# Shaping a nanobody interface against a halobacterial winged helix-turn-helix domain

Target sequence: MDQTTTIKTSRISIELRDVDEEILWLLLEGRCTPRYLAGEIGVVQQYISQRLSRLVENDVVTKVDRGLYELPDEYRQEVTADE

Starting nanobody sequence: QVQLQESGGGLVQPGGSLRLSCAASGSISSRNPYGWYRQTPGNQRELVATITSSGRARYADSLKGRFTISRENAENTVYLQMNSLKPEDTAIYYCKYLEFQRGIILEAYWGQGTQVTVSS

A model of the two together, with the target as the first chain:
Amino acid sequence: MDQTTTIKTSRISIELRDVDEEILWLLLEGRCTPRYLAGEIGVVQQYISQRLSRLVENDVVTKVDRGLYELPDEYRQEVTADE
Amino acid sequence: QVQLQESGGGLVQPGGSLRLSCAASGSISSRNPYGWYRQTPGNQRELVATITSSGRARYADSLKGRFTISRENAENTVYLQMNSLKPEDTAIYYCKYLEFQRGIILEAYWGQGTQVTVSS
């Protein structure tokens, strides 16, 4: 019955917006730049950069280099139906 | 605790259509994006489509508008309408749910999958 793993952060909670859901889903597939995210999501890049800054401040997203972001593996857990 | 049940798979001829359903049960959070993935033999699962909590959809570029993801919030159900099916669409299709807690991705849930076979 241990199909669920909870990862806790000791940092401040962040209220997610719809754009954040799209950012996080894209980051699950690999590292992304703000320009790539803006193009895929269909919003201006400044807004993406603003949301990424909030996500980095809250330790949800990691800034790997200038303009490159990733979702750390330790903040992802997958629950698969038993087979 | 969330359970996902996919349905709607089967055998269909090229050019045909199928609608897959993913019914979610359990404690569904207010932030509840879903996605569909597919897996062909010998390959990793690939993203097909995602839908945000508010219903905003995204699709893999390779699908060229043949697939439509939608949601029915009253039933906690997500659909994948697949049109103009081709043999290369043959795969096991999986539903994925992301549970958000306190503003981070804490859990990803997968269904058991439903087989889609496109063959004459």

The target is a winged helix-turn-helix DNA-binding domain from Halobacteria. The site centres on a helix that presents acidic residues (D18, E21, E22, E29) around hydrophobic ones (L24, W25, L28). All three complementarity-determining regions (CDRs) of the starting nanobody meet this helix, and CDR3 also pairs with the backbone of target Q77 and V79.

Nothing is measured in a laboratory: the structures are predicted, and each effect is judged from the modelled interface. Every candidate carries a binder mutation and is compared with its parent, the best design so far. Numbering is sequential along each chain and follows no antibody scheme.

## 1. P33L

Per the model, P33L probably impairs recognition of the target. The CDR1 proline rests against target E21 and W25, whereas the leucine variant cannot be placed reliably. Leucine may fit poorly against the helix, and the parent is kept.

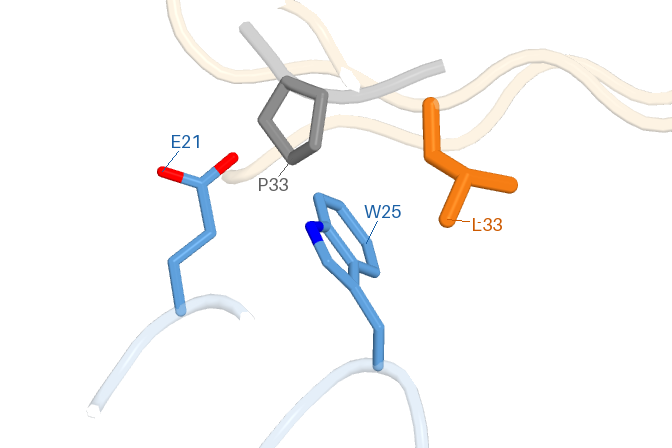
P33L beside target E21 and W25, with the old side chain in gray, the new one in orange and target residues in blue. These views use one predicted model apiece and draw its polar contacts as dashes; only those that persist from model to model count as bonds in the text.

## 2. I105V

Computed binding for I105V is essentially unaltered. The CDR3 isoleucine only grazes target Y75, and valine lies against target K8 instead. Exchanging one peripheral contact for another seems to matter little, and the mutation is not retained.

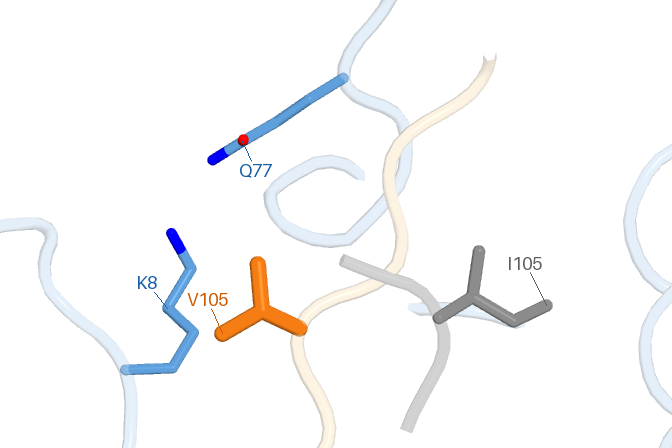
I105V near target K8 and Q77, with the old binder laid onto the new pose.

## 3. R102Q

All told, the R102Q variant is predicted to bind much as its parent does. Neither side chain at this CDR3 position holds a steady contact with the target. A salt bridge appears between binder K96 and target E29 without evident benefit, so the parent stands.

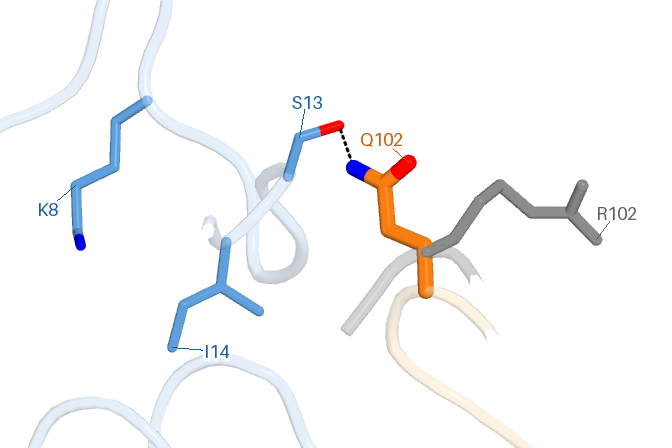
R102Q with target K8, S13 and I14.

## 4. L98V

Relative to the parent, the modelled binding outcome for L98V is a wash. Valine is shorter than leucine but still reaches target W25 and L28 from CDR3, which may explain the tolerance. Binder W110 adds a backbone hydrogen bond to target A81, but the parent is unchanged.

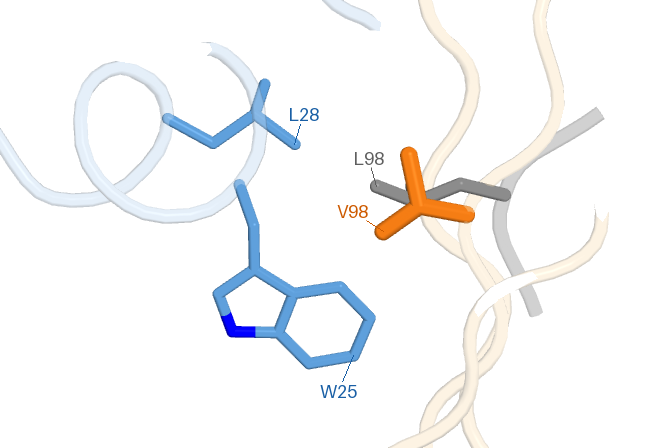
L98V against target W25 and L28.

## 5. R58N

The model indicates that R58N probably enhances recognition. The CDR2 arginine contacts target L26 and forms a salt bridge with E40, while asparagine hydrogen-bonds to target E22. The pose shifts, and binder Y37 gains packing against target E29. The shorter side chain may let the nanobody settle better on the helix. This candidate becomes the parent.

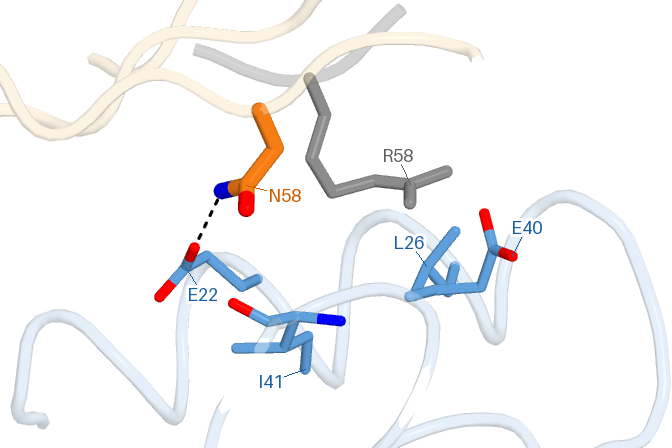
R58N among target E22, L26, E40 and I41.

## 6. L98R

For L98R, the computation gives far weaker binding. The parent's leucine sits on target W25 and L28, and with arginine no dependable complex emerges. The likely cause is a long, charged side chain entering a hydrophobic contact, and leucine stays.

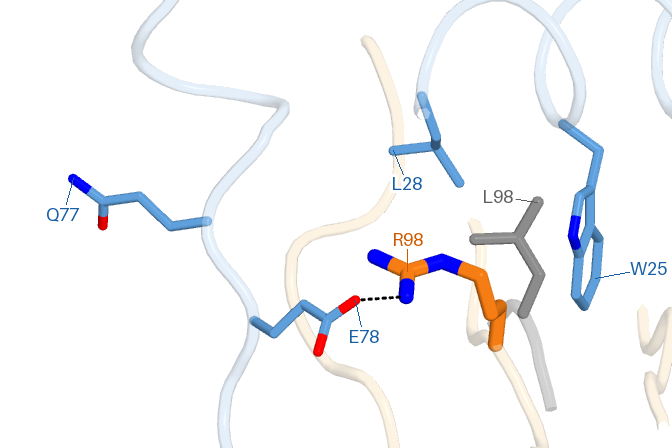
L98R with target W25, L28, Q77 and E78.

## 7. P33L

Overall, P33L on the R58N parent is expected to bind much more weakly. Proline still meets target E21 and W25, and leucine again leaves the pose uncertain. Its rejection in both backgrounds suggests a local problem of fit.

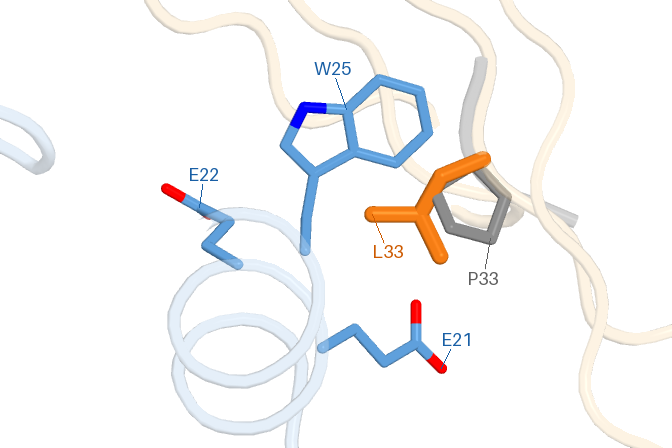
P33L beside target E21, E22 and W25.

## 8. R56L

Against the parent, the predicted binding outcome for R56L is a loss. The CDR2 arginine forms a salt bridge with target E22 and a hydrogen bond to the backbone of I41. Leucine can supply neither and scarcely reaches E22, while binder I105 loses contact with target Q77. The polar interactions appear valuable, and arginine is kept.

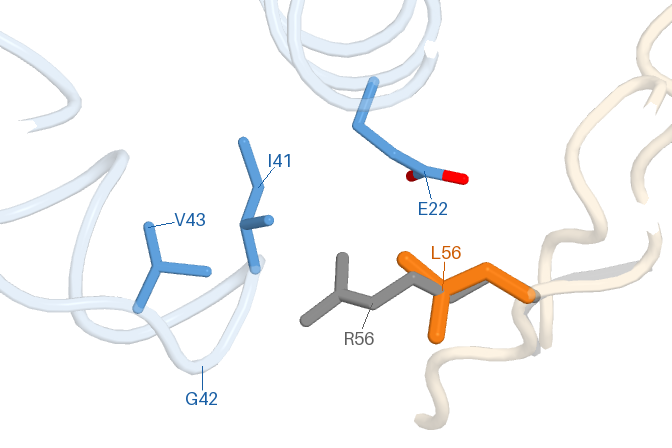
R56L near target E22, I41, G42 and V43.

## 9. G35I

According to the model, G35I probably impairs recognition severely. This CDR1 glycine just brushes target W25, and the isoleucine variant finds no convincing pose. Having no side chain, glycine plausibly leaves room for the tryptophan ring, and it remains in place.

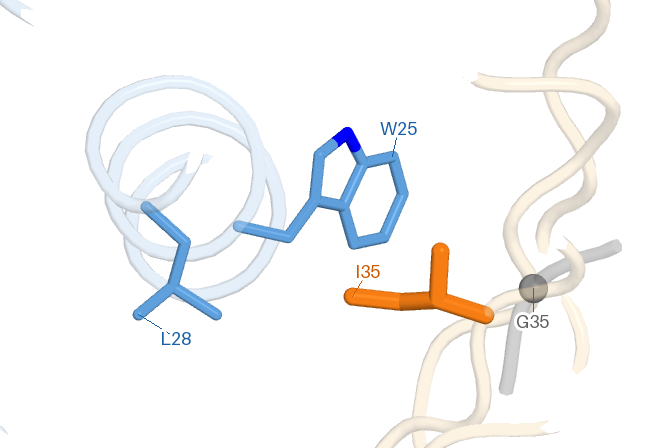
G35I next to target W25 and L28.

## 10. L98I

Binding is computed to be weaker with L98I, which is set aside. Isoleucine touches target W25 and L28 as leucine does, and binder A108 even gains contact with target E78. These contacts do not explain the loss. Nor does branching near the backbone alone, since valine shares that feature and is tolerated.

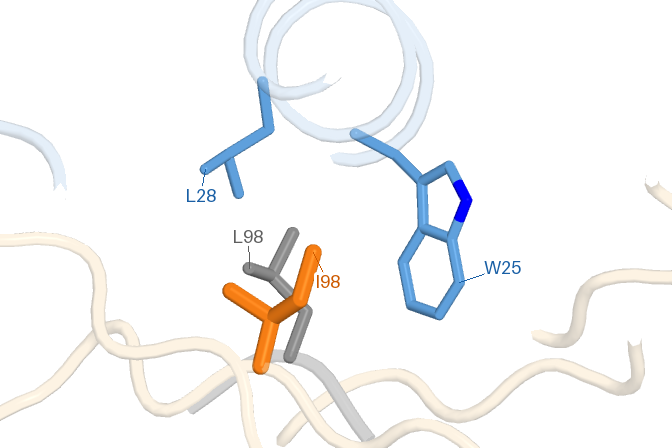
L98I against target W25 and L28.

## 11. G103P

On balance, the G103P variant binds about as well as the parent in the model. The CDR3 glycine skims target I7 and K8, and proline has no lasting contact, although binder A108 picks up target E78. The loop apparently accepts a stiffer residue without profiting, so the parent stands.

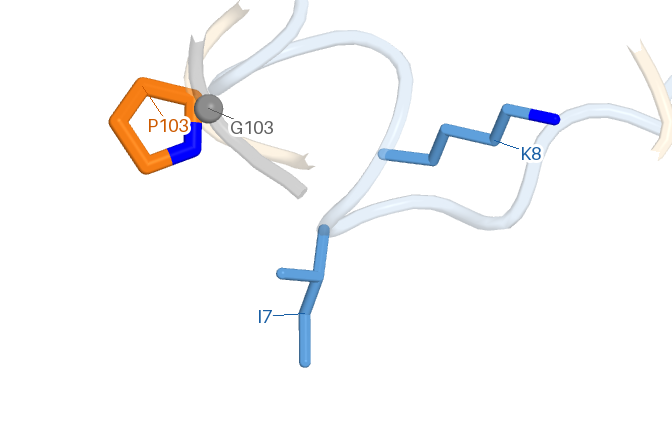
G103P near target I7 and K8.

## 12. E107P

Compared with the parent, E107P is roughly neutral for predicted binding. The CDR3 glutamate lies against target Q77, and proline extends this contact to E78 and V79. However, binder I105 loses its packing against Q77, and binder L106 its backbone hydrogen bond to the same residue. The changes may cancel, and proline is not adopted.

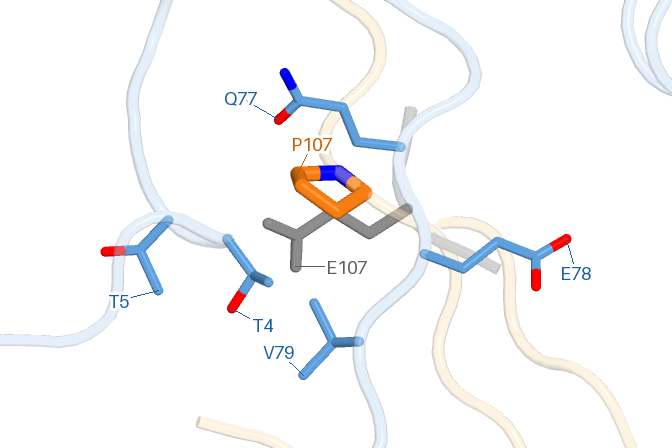
E107P with target T4, T5, Q77, E78 and V79.

## 13. R31S

As modelled, R31S probably weakens recognition. The CDR1 arginine forms salt bridges with target D18 and E21, hydrogen-bonds to the L16 backbone and also contacts T5 and R17. Serine, presumably too short, sustains none of this. Other contacts rearrange, with binder P33 losing target E21, and the parent is retained.

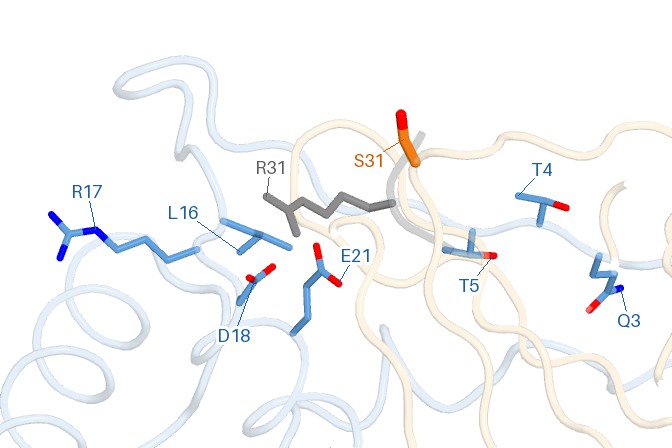
R31S with target residues including T5, L16, R17, D18 and E21.

## 14. T52Y

The computed result for T52Y is much weaker binding. Threonine in CDR2 hydrogen-bonds to target D18 and nestles against D18 and E22. Tyrosine yields no trustworthy arrangement, perhaps because its ring is too large for so close an approach. Threonine stays.

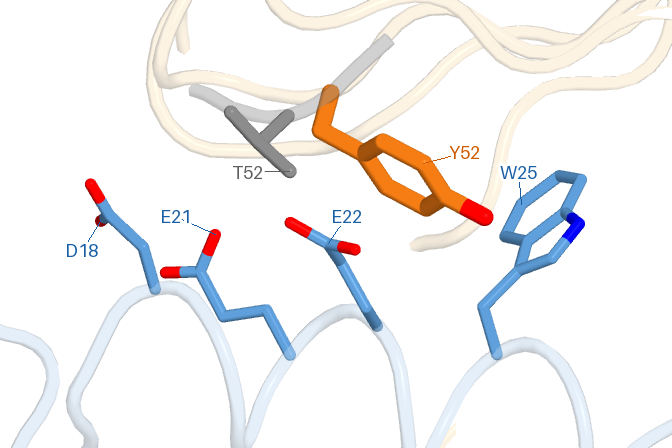
T52Y facing target D18, E21, E22 and W25.

## 15. P33M

All told, the P33M variant is predicted to bind more strongly. Methionine keeps proline's contacts with target E21 and W25 and adds E22. Among other changes, binder R56 gains contact with target D18 and binder N58 bonds to the target I41 backbone, while binder R31 loses its D18 salt bridge and E21 packing. A flexible, unbranched chain may fit where the forked leucine does not. P33M joins R58N in the parent.

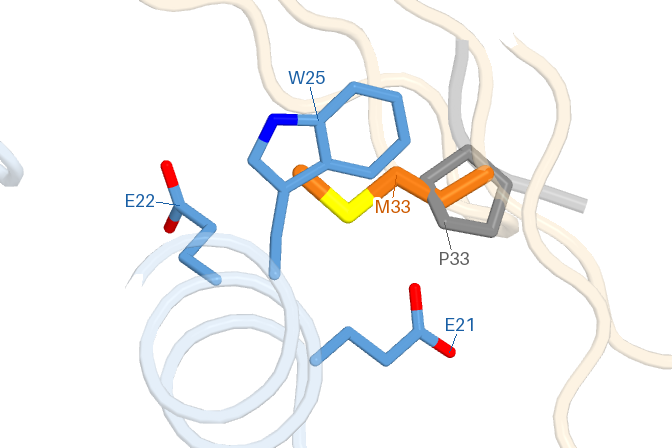
P33M beside target E21, E22 and W25.

## 16. F100K

With the new parent as reference, the modelled binding outcome for F100K is a large loss. The CDR3 phenylalanine covers target L16, E21 and L24, whereas the lysine variant cannot be positioned with confidence. A possible attraction to E21 apparently cannot replace the ring's hydrophobic packing, and phenylalanine is kept.

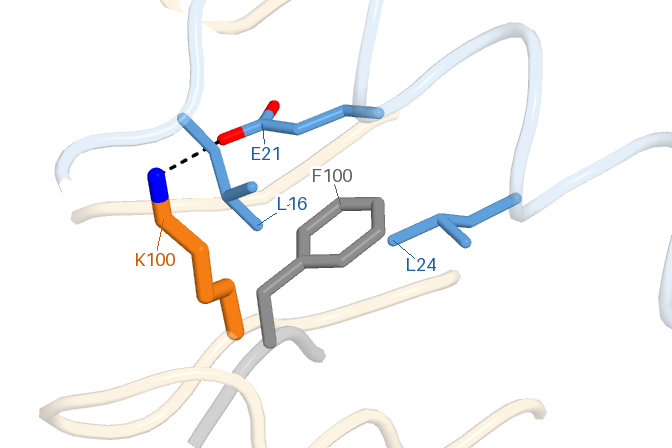
F100K among target L16, E21 and L24.

## 17. A108Y

Per the model, A108Y probably enhances recognition greatly. The CDR3 alanine makes backbone hydrogen bonds with target Q77 and V79 and touches E78. Tyrosine preserves these and also packs against target L28, R76 and Q77. Nearby, binder L106 gains target R76, and binder E107 trades target Q77 for V79. The ring seems to fill space between the target's helix and strand. The mutation is carried forward.

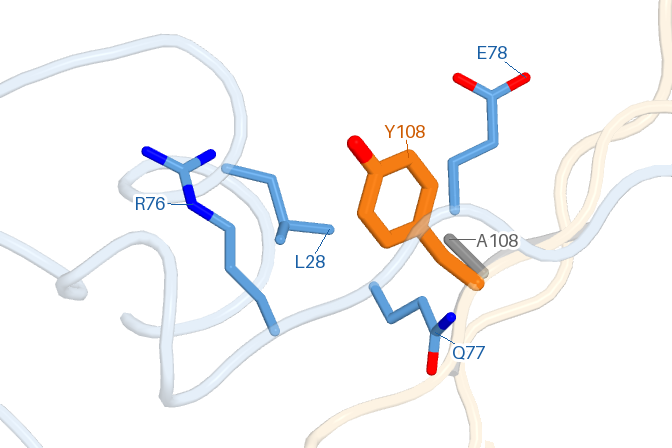
A108Y with target L28, R76, Q77 and E78.

## 18. R31K

Computed binding is little changed by R31K, and the parent stands. In this background the CDR1 arginine packs only against target L16, and lysine lightly touches L16 and E21. The tolerance may reflect the conserved charge or the reduced role of this position after P33M.

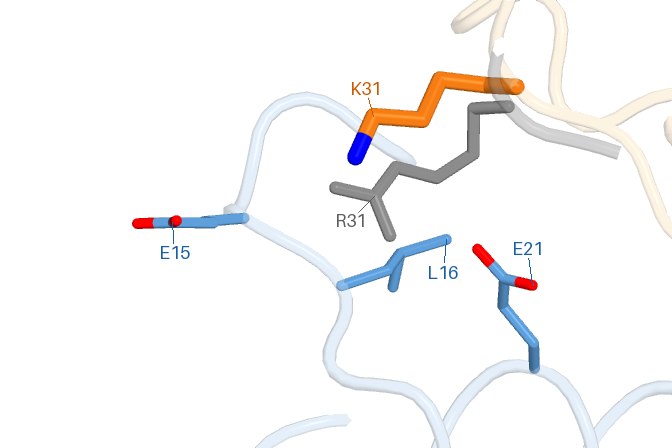
R31K near target E15, L16 and E21.

## The resulting design and the target's preferences

The best design is P33M/R58N/A108Y, which is predicted to bind far better than the starting nanobody, with a confidently modelled interface.

Final sequence: QVQLQESGGGLVQPGGSLRLSCAASGSISSRNMYGWYRQTPGNQRELVATITSSGRANYADSLKGRFTISRENAENTVYLQMNSLKPEDTAIYYCKYLEFQRGIILEYYWGQGTQVTVSS

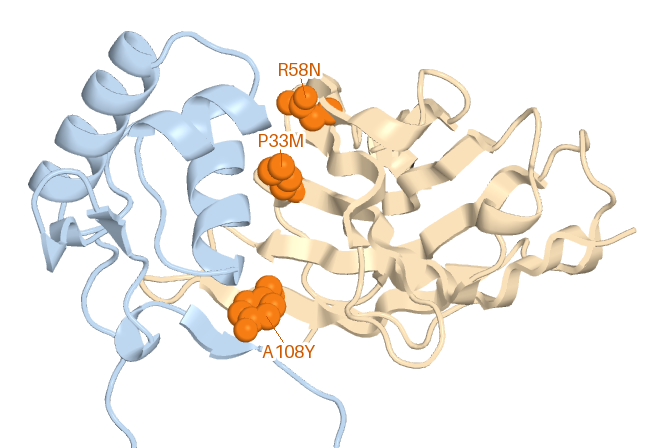
The final complex, with the target in pale blue, the binder in pale orange and the P33M/R58N/A108Y side chains as orange spheres.

The predictions favor a binder that covers the hydrophobic face of the target helix with nonpolar side chains: methionine at binder position 33, leucine or valine at 98, and phenylalanine at 100, with glycine left at 35. The surrounding acidic residues suit polar partners, namely a small threonine at 52, an arginine at 56 that reaches target E22, and asparagine at 58. Along the target strand, they favor backbone pairing through binder positions 106 and 108, with a tyrosine at 108 reaching across to target L28.

Binder positions 102, 103, 105 and 107 tolerate the substitutions tried, as does 31 with lysine, but offer no predicted gain. The changes to avoid, by these predictions, are bulk at 35 or 52, positive charge at 98 or 100, leucine at 33 or 56, isoleucine at 98, and serine at 31.